A glutamine on one helix of the target, a bacterial DUF4145 domain-containing protein, lay where the framework and CDR2 of the starting nanobody came together. The structures described here were models, and every effect on binding was predicted from them, not measured.

Target sequence: MDQETVRIFPAPQDVSEDLPERARAYLDQAISSLSAPAGAVMLAASAVDSMLKAKNLTSGGLYARIDEAAKAHLITAEMAQWAHDVRLDANDQRHADDSAPLPDEAQARKCVEFALALGQFMFVLPARVQRGIKSAQGAT

Starting nanobody: QVQLQESGGGLVQPGGSLRLSCAASGSISSFLSVGWYRQPPGKQREWVATIFDDGLIPYADSVKGRFAISRDNAKNTVYLQMNDLKPEDTAVYYCNALSGRKRSWGQGTQVTVSS

Predicted complex (target, then binder):
Amino acid sequence: MDQETVRIFPAPQDVSEDLPERARAYLDQAISSLSAPAGAVMLAASAVDSMLKAKNLTSGGLYARIDEAAKAHLITAEMAQWAHDVRLDANDQRHADDSAPLPDEAQARKCVEFALALGQFMFVLPARVQRGIKSAQGAT
Amino acid sequence: QVQLQESGGGLVQPGGSLRLSCAASGSISSFLSVGWYRQPPGKQREWVATIFDDGLIPYADSVKGRFAISRDNAKNTVYLQMNDLKPEDTAVYYCNALSGRKRSWGQGTQVTVSS
């Protein structure tokens, strides 16, 4: 039985301390803002942008930098495809045509889910692995 | 420890306006974000609007187009301009600041919208 969805819905989310400070701030607010889906998508994209910048991926658009992250083995090719599929285009949200449809809550949840997973993969899991390596080598 | 003081609440008729202030004890230029939340009578606290240090300003859907958040770094104050107020905007309004990984809350200011 998957209990995760019920616990996450009613509670504020506390994202990992291993994330870069700015990315954490955006992601915290995105989780709190799901009832305002356009804002939540913008915040999720801003969190992703901040994560990429923290890995020195600063050149080009958001998706170009995601593709560079995959080429650099910071994420998998499947994660890069996932980013394209959830449409994390912060420029569209910030400069959207007035006639363009706004994202709904389901789209916002998918964007937040991707941003959380990216943070886990790029920062949290590597930090856990590094701590595990150091613990195994602790007598040196 | 940053201290925050809200002010500007009061009683207003539907369709009226108020400007709330959140004054900080330190420089607000060091904050990653300052947000406004509200707690309606008998309900849970809900998010209203946030201003980030890079100028990103998300709003809750229920207030978008009616409320505007802004800041004045020289006065170490963040404002919430509330226009076209409705009875459902009645709440205690709180400001909240994020500095580093530490979040600070003000004590709140009451806004009442009634005829």
């Amino acid at each position: 039985m998957d209990q995760e969805t019920v616990r996450i819905f009613p509670a504020p989310q506390d994202v990992s301390e291993d994330l870069p400070e700015r990315a954490r701030a955006y992601l915290d607010q995105a989780i709190s803002s799901l009832s305002a889906p356009a804002g939540a998508v913008m915040l999720a994209a801003s969190a992703v942008d901040s994560m990429l910048k923290a890995k020195n991926l600063t050149s080009g658009g958001l998706y170009a930098r995601i593709d560079e992250a995959a080429k650099a083995h910071l994420i998998t090719a499947e994660m890069a495809q996932w980013a394209h599929d959830v449409r994390l285009d912060a420029n569209d949200q910030r400069h959207a045509d007035d006639s363009a449809p706004l994202p709904d809550e389901a789209q916002a949840r998918k964007c937040v889910e991707f941003a959380l997973a990216l943070g886990q993969f790029m920062f949290v899991l590597p930090a856990r692995v590094q701590r595990g390596i150091k613990s195994a080598q602790g007598a040196t | 420890q940053v201290q925050l003081q809200e002010s500007g609440g009061g009683l207003v008729q539907p369709g009226g306006s108020l400007r709330l202030s959140c004054a900080a004890s330190g420089s607000i230029s060091s904050f990653l974000s300052v947000g406004w939340y509200r707690q309606p009578p008998g309900k849970q606290r809900e998010w209203v609007a946030t201003i980030f240090d890079d100028g990103l300003i998300p709003y809750a859907d229920s207030v978008k187009g009616r409320f505007a958040i802004s800041r004045d770094n020289a006065k170490n104050t963040v404002y919430l301009q509330m226009n076209d107020l409705k009875p459902e905007d009645t709440a205690v309004y709180y400001c909240n600041a994020l500095s580093g990984r530490k979040r600070s809350w003000g004590q709140g200011t009451q806004v009442t919208v009634s005829s």

Residues were numbered sequentially along each chain, without an antibody scheme. That glutamine, Gln29, took a hydrogen bond from the nanobody's Thr50 and lay against its Trp47 and Phe52. Each candidate was made from, and compared with, the template: the best design up to that point.

The first candidate, p.Leu56Ser + p.Pro58Ala, changed two CDR2 residues that rested on the target's Leu43. Predicted affinity was much lower, and the nanobody could not be placed reliably. Both replacements were smaller, so the pair probably withdrew nonpolar cover from that leucine.

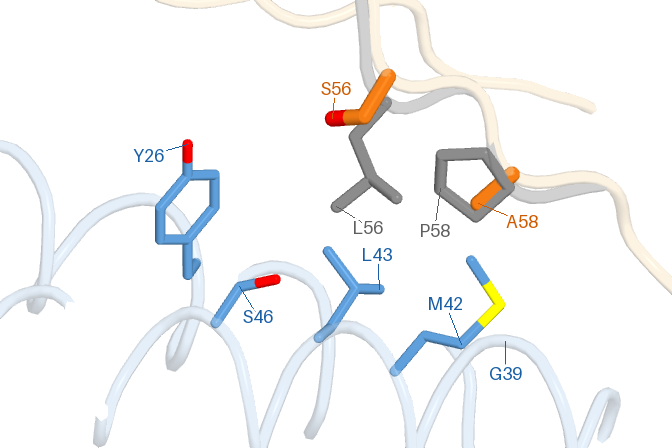
p.Leu56Ser + p.Pro58Ala laid onto the template's pose near target Tyr26, Met42 and Leu43, with old side chains gray, new ones orange and target residues blue. Dashes in these pictures mark polar contacts in a single prediction; only those that persist from model to model count as bonds in the text.

In p.Leu32Ile + p.Asp54Glu, the original CDR1 leucine touched the target's Glu21, and the CDR2 aspartate hydrogen-bonded to its Tyr26. Predicted affinity was about the same, so the template stayed. Glu54 kept that bond and added a salt bridge to target Arg22, while Ile32 only grazed the surface. A gain and a loss may have cancelled, or neither mattered much.

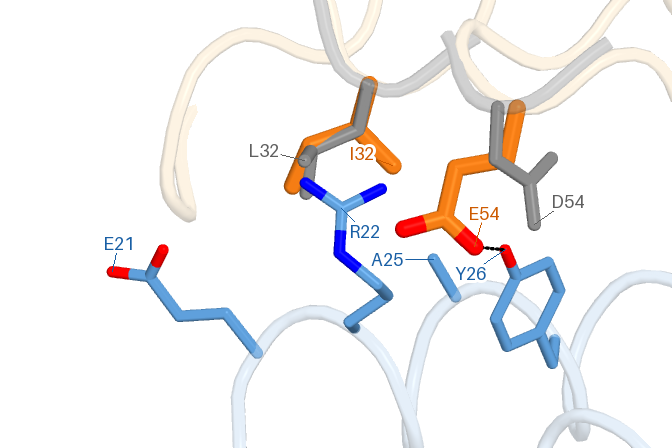
p.Leu32Ile + p.Asp54Glu beside target Glu21, Arg22, Ala25 and Tyr26.

Two CDR3 arginines were exchanged in p.Arg101Tyr + p.Arg103Lys. Arg101 had bonded to the target backbone at Glu17 and Leu19, close to the like charge of Arg24; Arg103 had no lasting contact. The predicted stability of the complex hardly moved, and neither mutation was kept. Tyr101 lay against target Glu17, Glu21 and Arg24 and retained the Leu19 bond, while Lys103 brushed Asp28. Relief from repulsion may have offset the lost Glu17 bond.

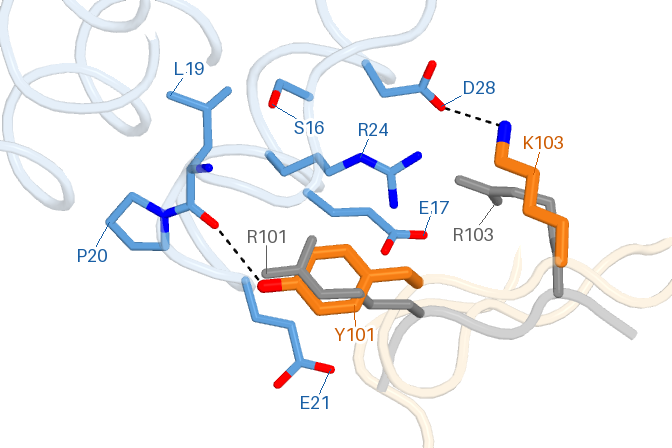
p.Arg101Tyr + p.Arg103Lys with target Glu17, Leu19, Glu21, Arg24 and Asp28.

Next came p.Arg103Ser alone, at that same CDR3 position with no steady partner. It was predicted to destabilize the complex severely, and no dependable binding mode emerged. The template's contacts did not explain this. Since lysine had been tolerated, a long, positive side chain near the target's Asp28 may have mattered.

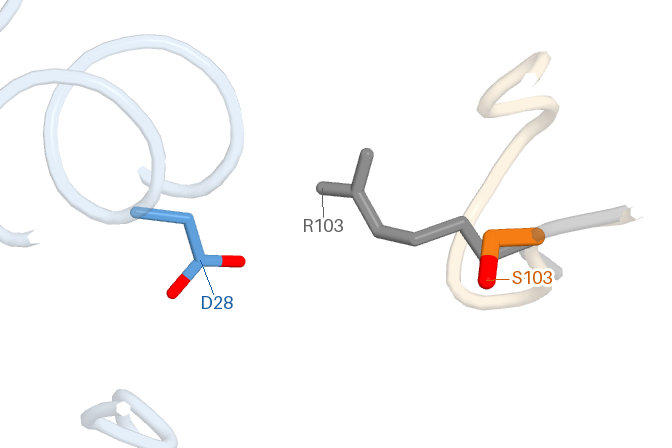
p.Arg103Ser laid onto the template's pose near target Asp28.

The candidate p.Phe52Tyr + p.Asp53Thr altered the middle of CDR2, where Phe52 sat among target Ala25, Tyr26, Gln29 and Leu43, and Asp53 formed a salt bridge with Arg22. Predicted affinity fell steeply, leaving the pose uncertain. A hydroxyl added in close quarters, the missing negative charge, or both could have been responsible.

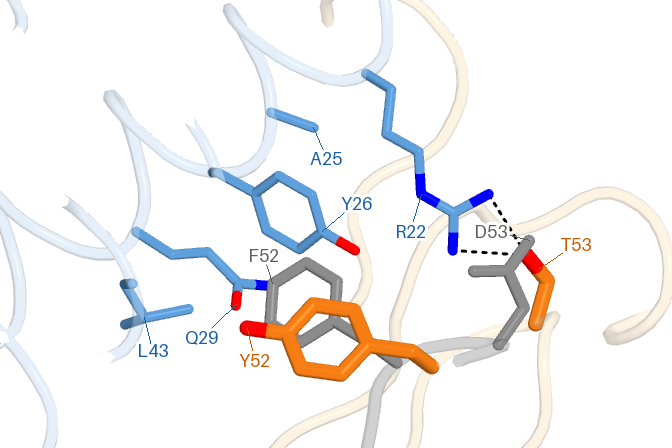
p.Phe52Tyr + p.Asp53Thr among target Arg22, Ala25, Tyr26, Gln29 and Leu43.

With p.Leu98Phe, an aromatic ring replaced a CDR3 leucine that leaned on the target's Ala25. This mutation was predicted to stabilize the complex, and the candidate became the template. Phe98 still covered Ala25, but the backbone of Gly100 now bonded to target Arg24, and Arg103 formed a salt bridge with target Asp28. The larger ring plausibly filled the space over the small alanine and settled the loop against the helix.

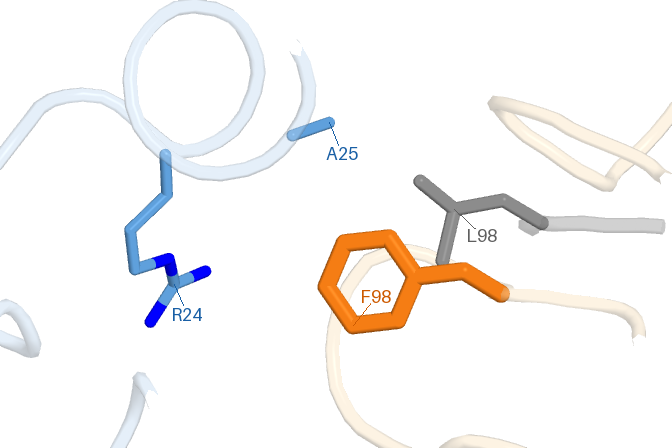
p.Leu98Phe beside target Arg24 and Ala25.

On this template, p.Asp53Ser + p.Asp54Gly replaced the CDR2 aspartates that held the target's Arg22 and Tyr26. The result was a far lower predicted affinity, with no trustworthy placement. Removing both carboxylates probably left the arginine without a counter-charge and the tyrosine without its partner.

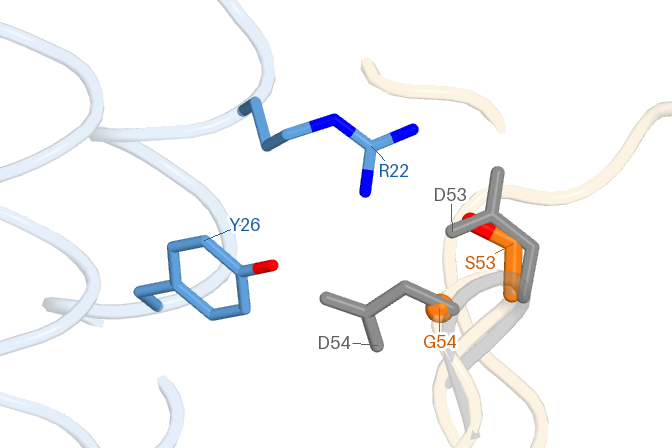
p.Asp53Ser + p.Asp54Gly laid onto the template's pose by target Arg22 and Tyr26.

In CDR3, p.Gly100Thr + p.Lys102Leu changed the glycine whose backbone bonded to target Arg24, along with a lysine that had no regular contact. The pair was predicted to destabilize the complex greatly, and the modelled orientation was unreliable. Glycine permits backbone shapes that threonine resists, which may have mattered, though the lysine's share was unknown.

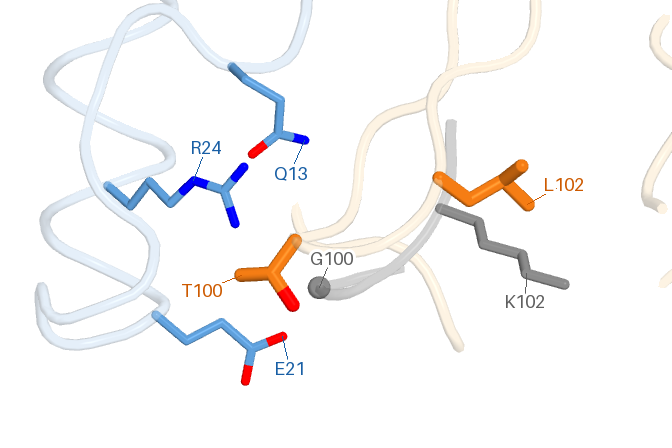
p.Gly100Thr + p.Lys102Leu near target Gln13, Glu21 and Arg24.

The combination p.Asp54Gln + p.Gly100Leu involved both loops, at the binder residues that hydrogen-bonded to target Tyr26 and Arg24, respectively. Predicted affinity was sharply lower, and the binding mode was unresolved. Lost charge at 54 and added bulk at 100 were both plausible causes, and this candidate could not separate them.

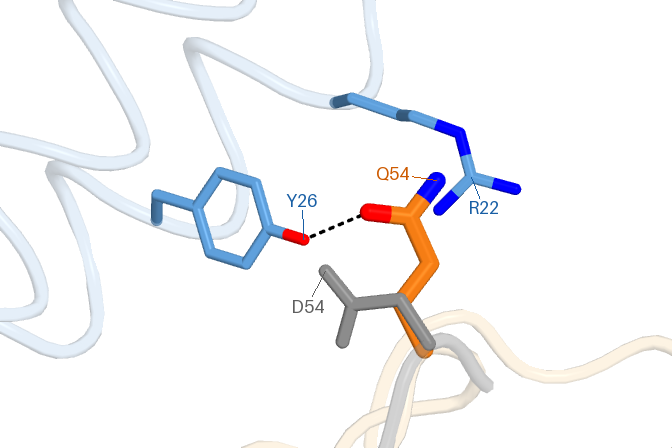
The p.Asp54Gln mutation with target Arg22 and Tyr26.

The single mutation p.Phe52Arg put a charged side chain where the ring had nestled between target Ala25, Tyr26, Gln29 and Leu43. A large destabilization was predicted, with no credible pose. This largely nonpolar hollow probably could not repay the cost of taking an arginine out of water.

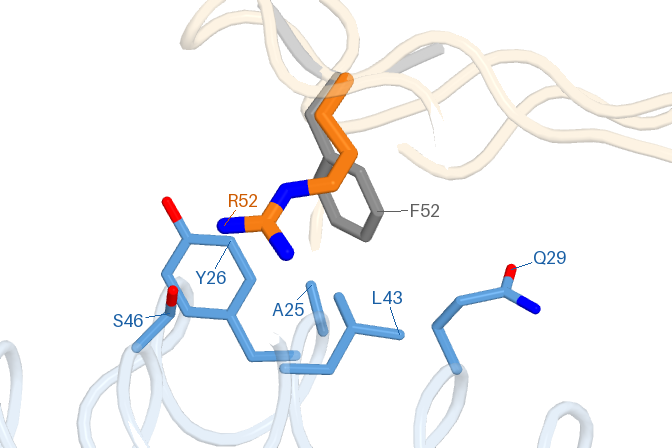
p.Phe52Arg laid onto the template's pose among target Ala25, Tyr26, Gln29 and Leu43.

Another single mutation, p.Asp53Gln, replaced the salt-bridge partner of the target's Arg22. Predicted affinity dropped a long way. Gln53 still hydrogen-bonded to the arginine, suggesting that a neutral bond was a poor substitute for charge pairing. That reading also fitted the earlier candidates with threonine or serine here.

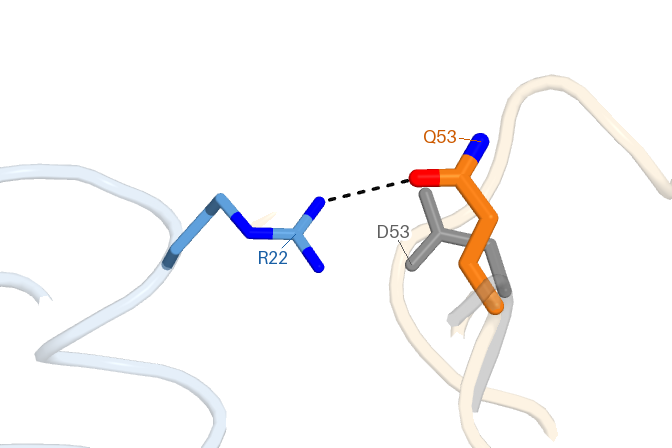
p.Asp53Gln facing target Arg22.

In p.Phe52Arg + p.Arg103His, the ring beside target Tyr26 and Leu43 was exchanged together with the arginine that paired with target Asp28. The complex was predicted to be much less stable, and its geometry was left in doubt. Arg52 had done as much alone, so little could be learned about histidine, although a mostly neutral side chain would be expected to weaken the salt bridge.

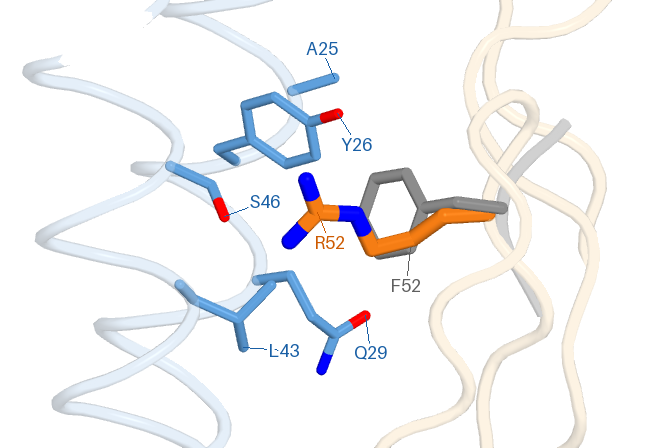
The p.Phe52Arg mutation near target Ala25, Tyr26, Gln29 and Leu43.

The candidate p.Leu56Arg + p.Pro58Gly returned to the CDR2 residues over the target's Leu43, of which Leu56 now also touched Tyr26. It had a much lower predicted affinity and no well-defined pose. As with serine and alanine, the likely cost was lost nonpolar contact, perhaps compounded by a more flexible backbone.

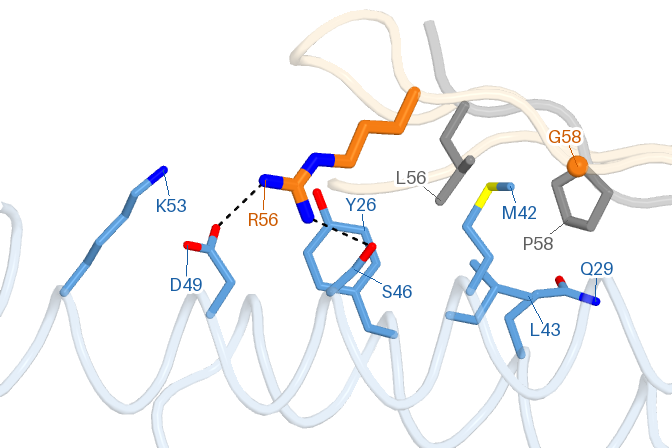
p.Leu56Arg + p.Pro58Gly near target Tyr26, Gln29, Met42 and Leu43.

For p.Leu32Val + p.Arg101Tyr, the template's leucine lay against target Glu21, Arg22 and Ala25, while its arginine by now only skimmed Glu21. Predicted affinity was higher, and both mutations were carried forward. Val32 stayed on Glu21 and Arg22. Tyr101 spread over target Glu17, Pro20 and Glu21 and hydrogen-bonded to the backbone at Leu19 and Glu21, while the Gly100 bond shifted from Arg24 to Glu21. The tyrosine seemed to use this patch more fully, but it had brought no gain in its earlier pairing, so Val32 or the presence of Phe98 may have contributed.

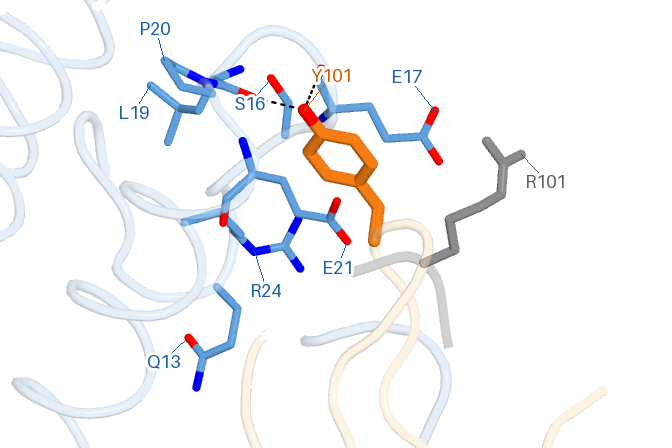
The p.Arg101Tyr mutation with target Glu17, Leu19, Pro20, Glu21 and Arg24.

Then p.Pro58Val + p.Ser99Lys changed the CDR2 proline on target Leu43 and a CDR3 serine in marginal contact with Glu21. Together they were predicted to stabilize the complex, giving a new template. Val58 reached target Gln29 as well as Leu43, Lys99 remained at the fringe of Glu21, and Tyr101 gained contact with Arg24. Unlike alanine or glycine, valine preserved nonpolar bulk, which may have helped, as may the lysine's charge near a glutamate.

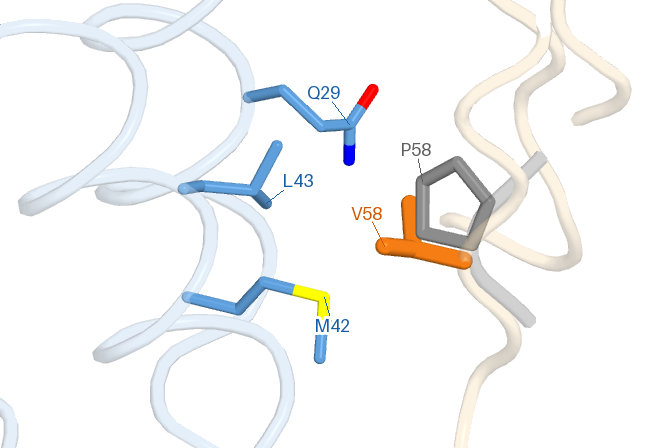
The p.Pro58Val mutation beside target Gln29, Met42 and Leu43.

With p.Phe98Gln, a polar side chain replaced the CDR3 ring lying across target Arg24 and Ala25. Predicted affinity was far lower, and the template was retained. Gln98 still touched Ala25 and bonded to target Asp28, but Tyr101 lost its hold on Glu21, gaining a backbone bond at Glu17 instead. The ring had probably helped position the loop, a role the new hydrogen bond did not fill.

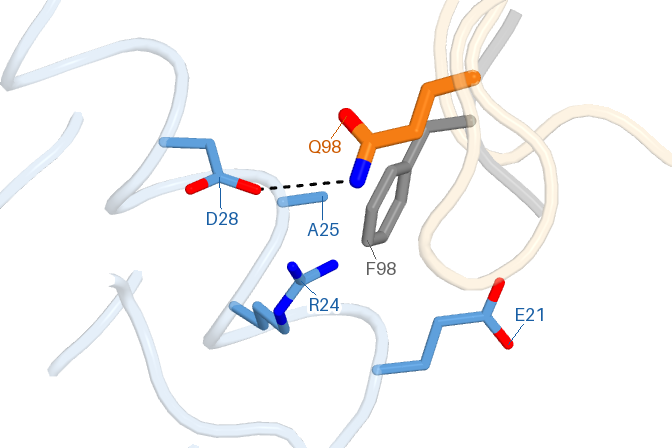
p.Phe98Gln with target Glu21, Arg24, Ala25 and Asp28.

The best design overall was therefore p.Leu32Val + p.Pro58Val + p.Leu98Phe + p.Ser99Lys + p.Arg101Tyr. Its predicted affinity was much higher than that of the starting nanobody, although its interface was modelled with only moderate confidence.

Final nanobody: QVQLQESGGGLVQPGGSLRLSCAASGSISSFVSVGWYRQPPGKQREWVATIFDDGLIVYADSVKGRFAISRDNAKNTVYLQMNDLKPEDTAVYYCNAFKGYKRSWGQGTQVTVSS

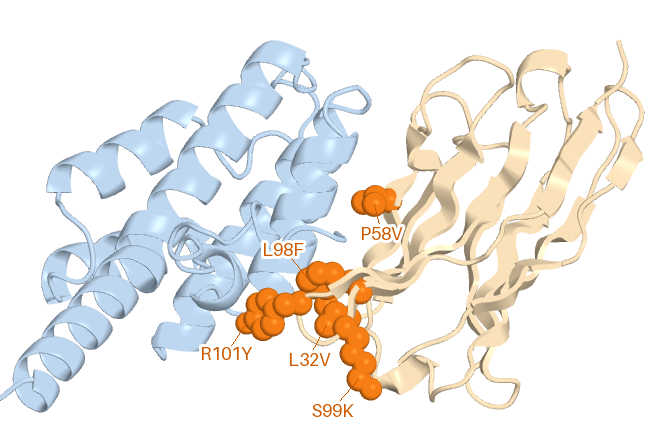
The whole final complex, with the target pale blue, the nanobody pale orange and the side chains that differ from the start as orange spheres.

The predictions favored a binder that covered the target's helical face with nonpolar side chains and paired its charges. The clearest preferences, each supported by a single mutation, were Phe52 in the hollow by target Tyr26 and Leu43, Phe98 over Ala25, Asp53 against Arg22, and Arg103 near Asp28, where lysine also seemed acceptable. Paired mutations gave weaker support to an acid at 54 for target Tyr26 and Arg22, Leu56 and Val58 around Met42 and Leu43, glycine at 100, and Tyr101 along the stretch from Glu17 to Arg24. Val32 and Lys99 were never tested alone, and the binder's Trp47, Thr50 and Asp61, which met target Gln29, Ser33 and Ala36, were never varied. The changes to avoid, by these predictions, were a positive charge at 52, a polar side chain at 98, loss of charge at 53 or 103 and, less certainly, bulk at 100 or thinner nonpolar cover over the target's Leu43.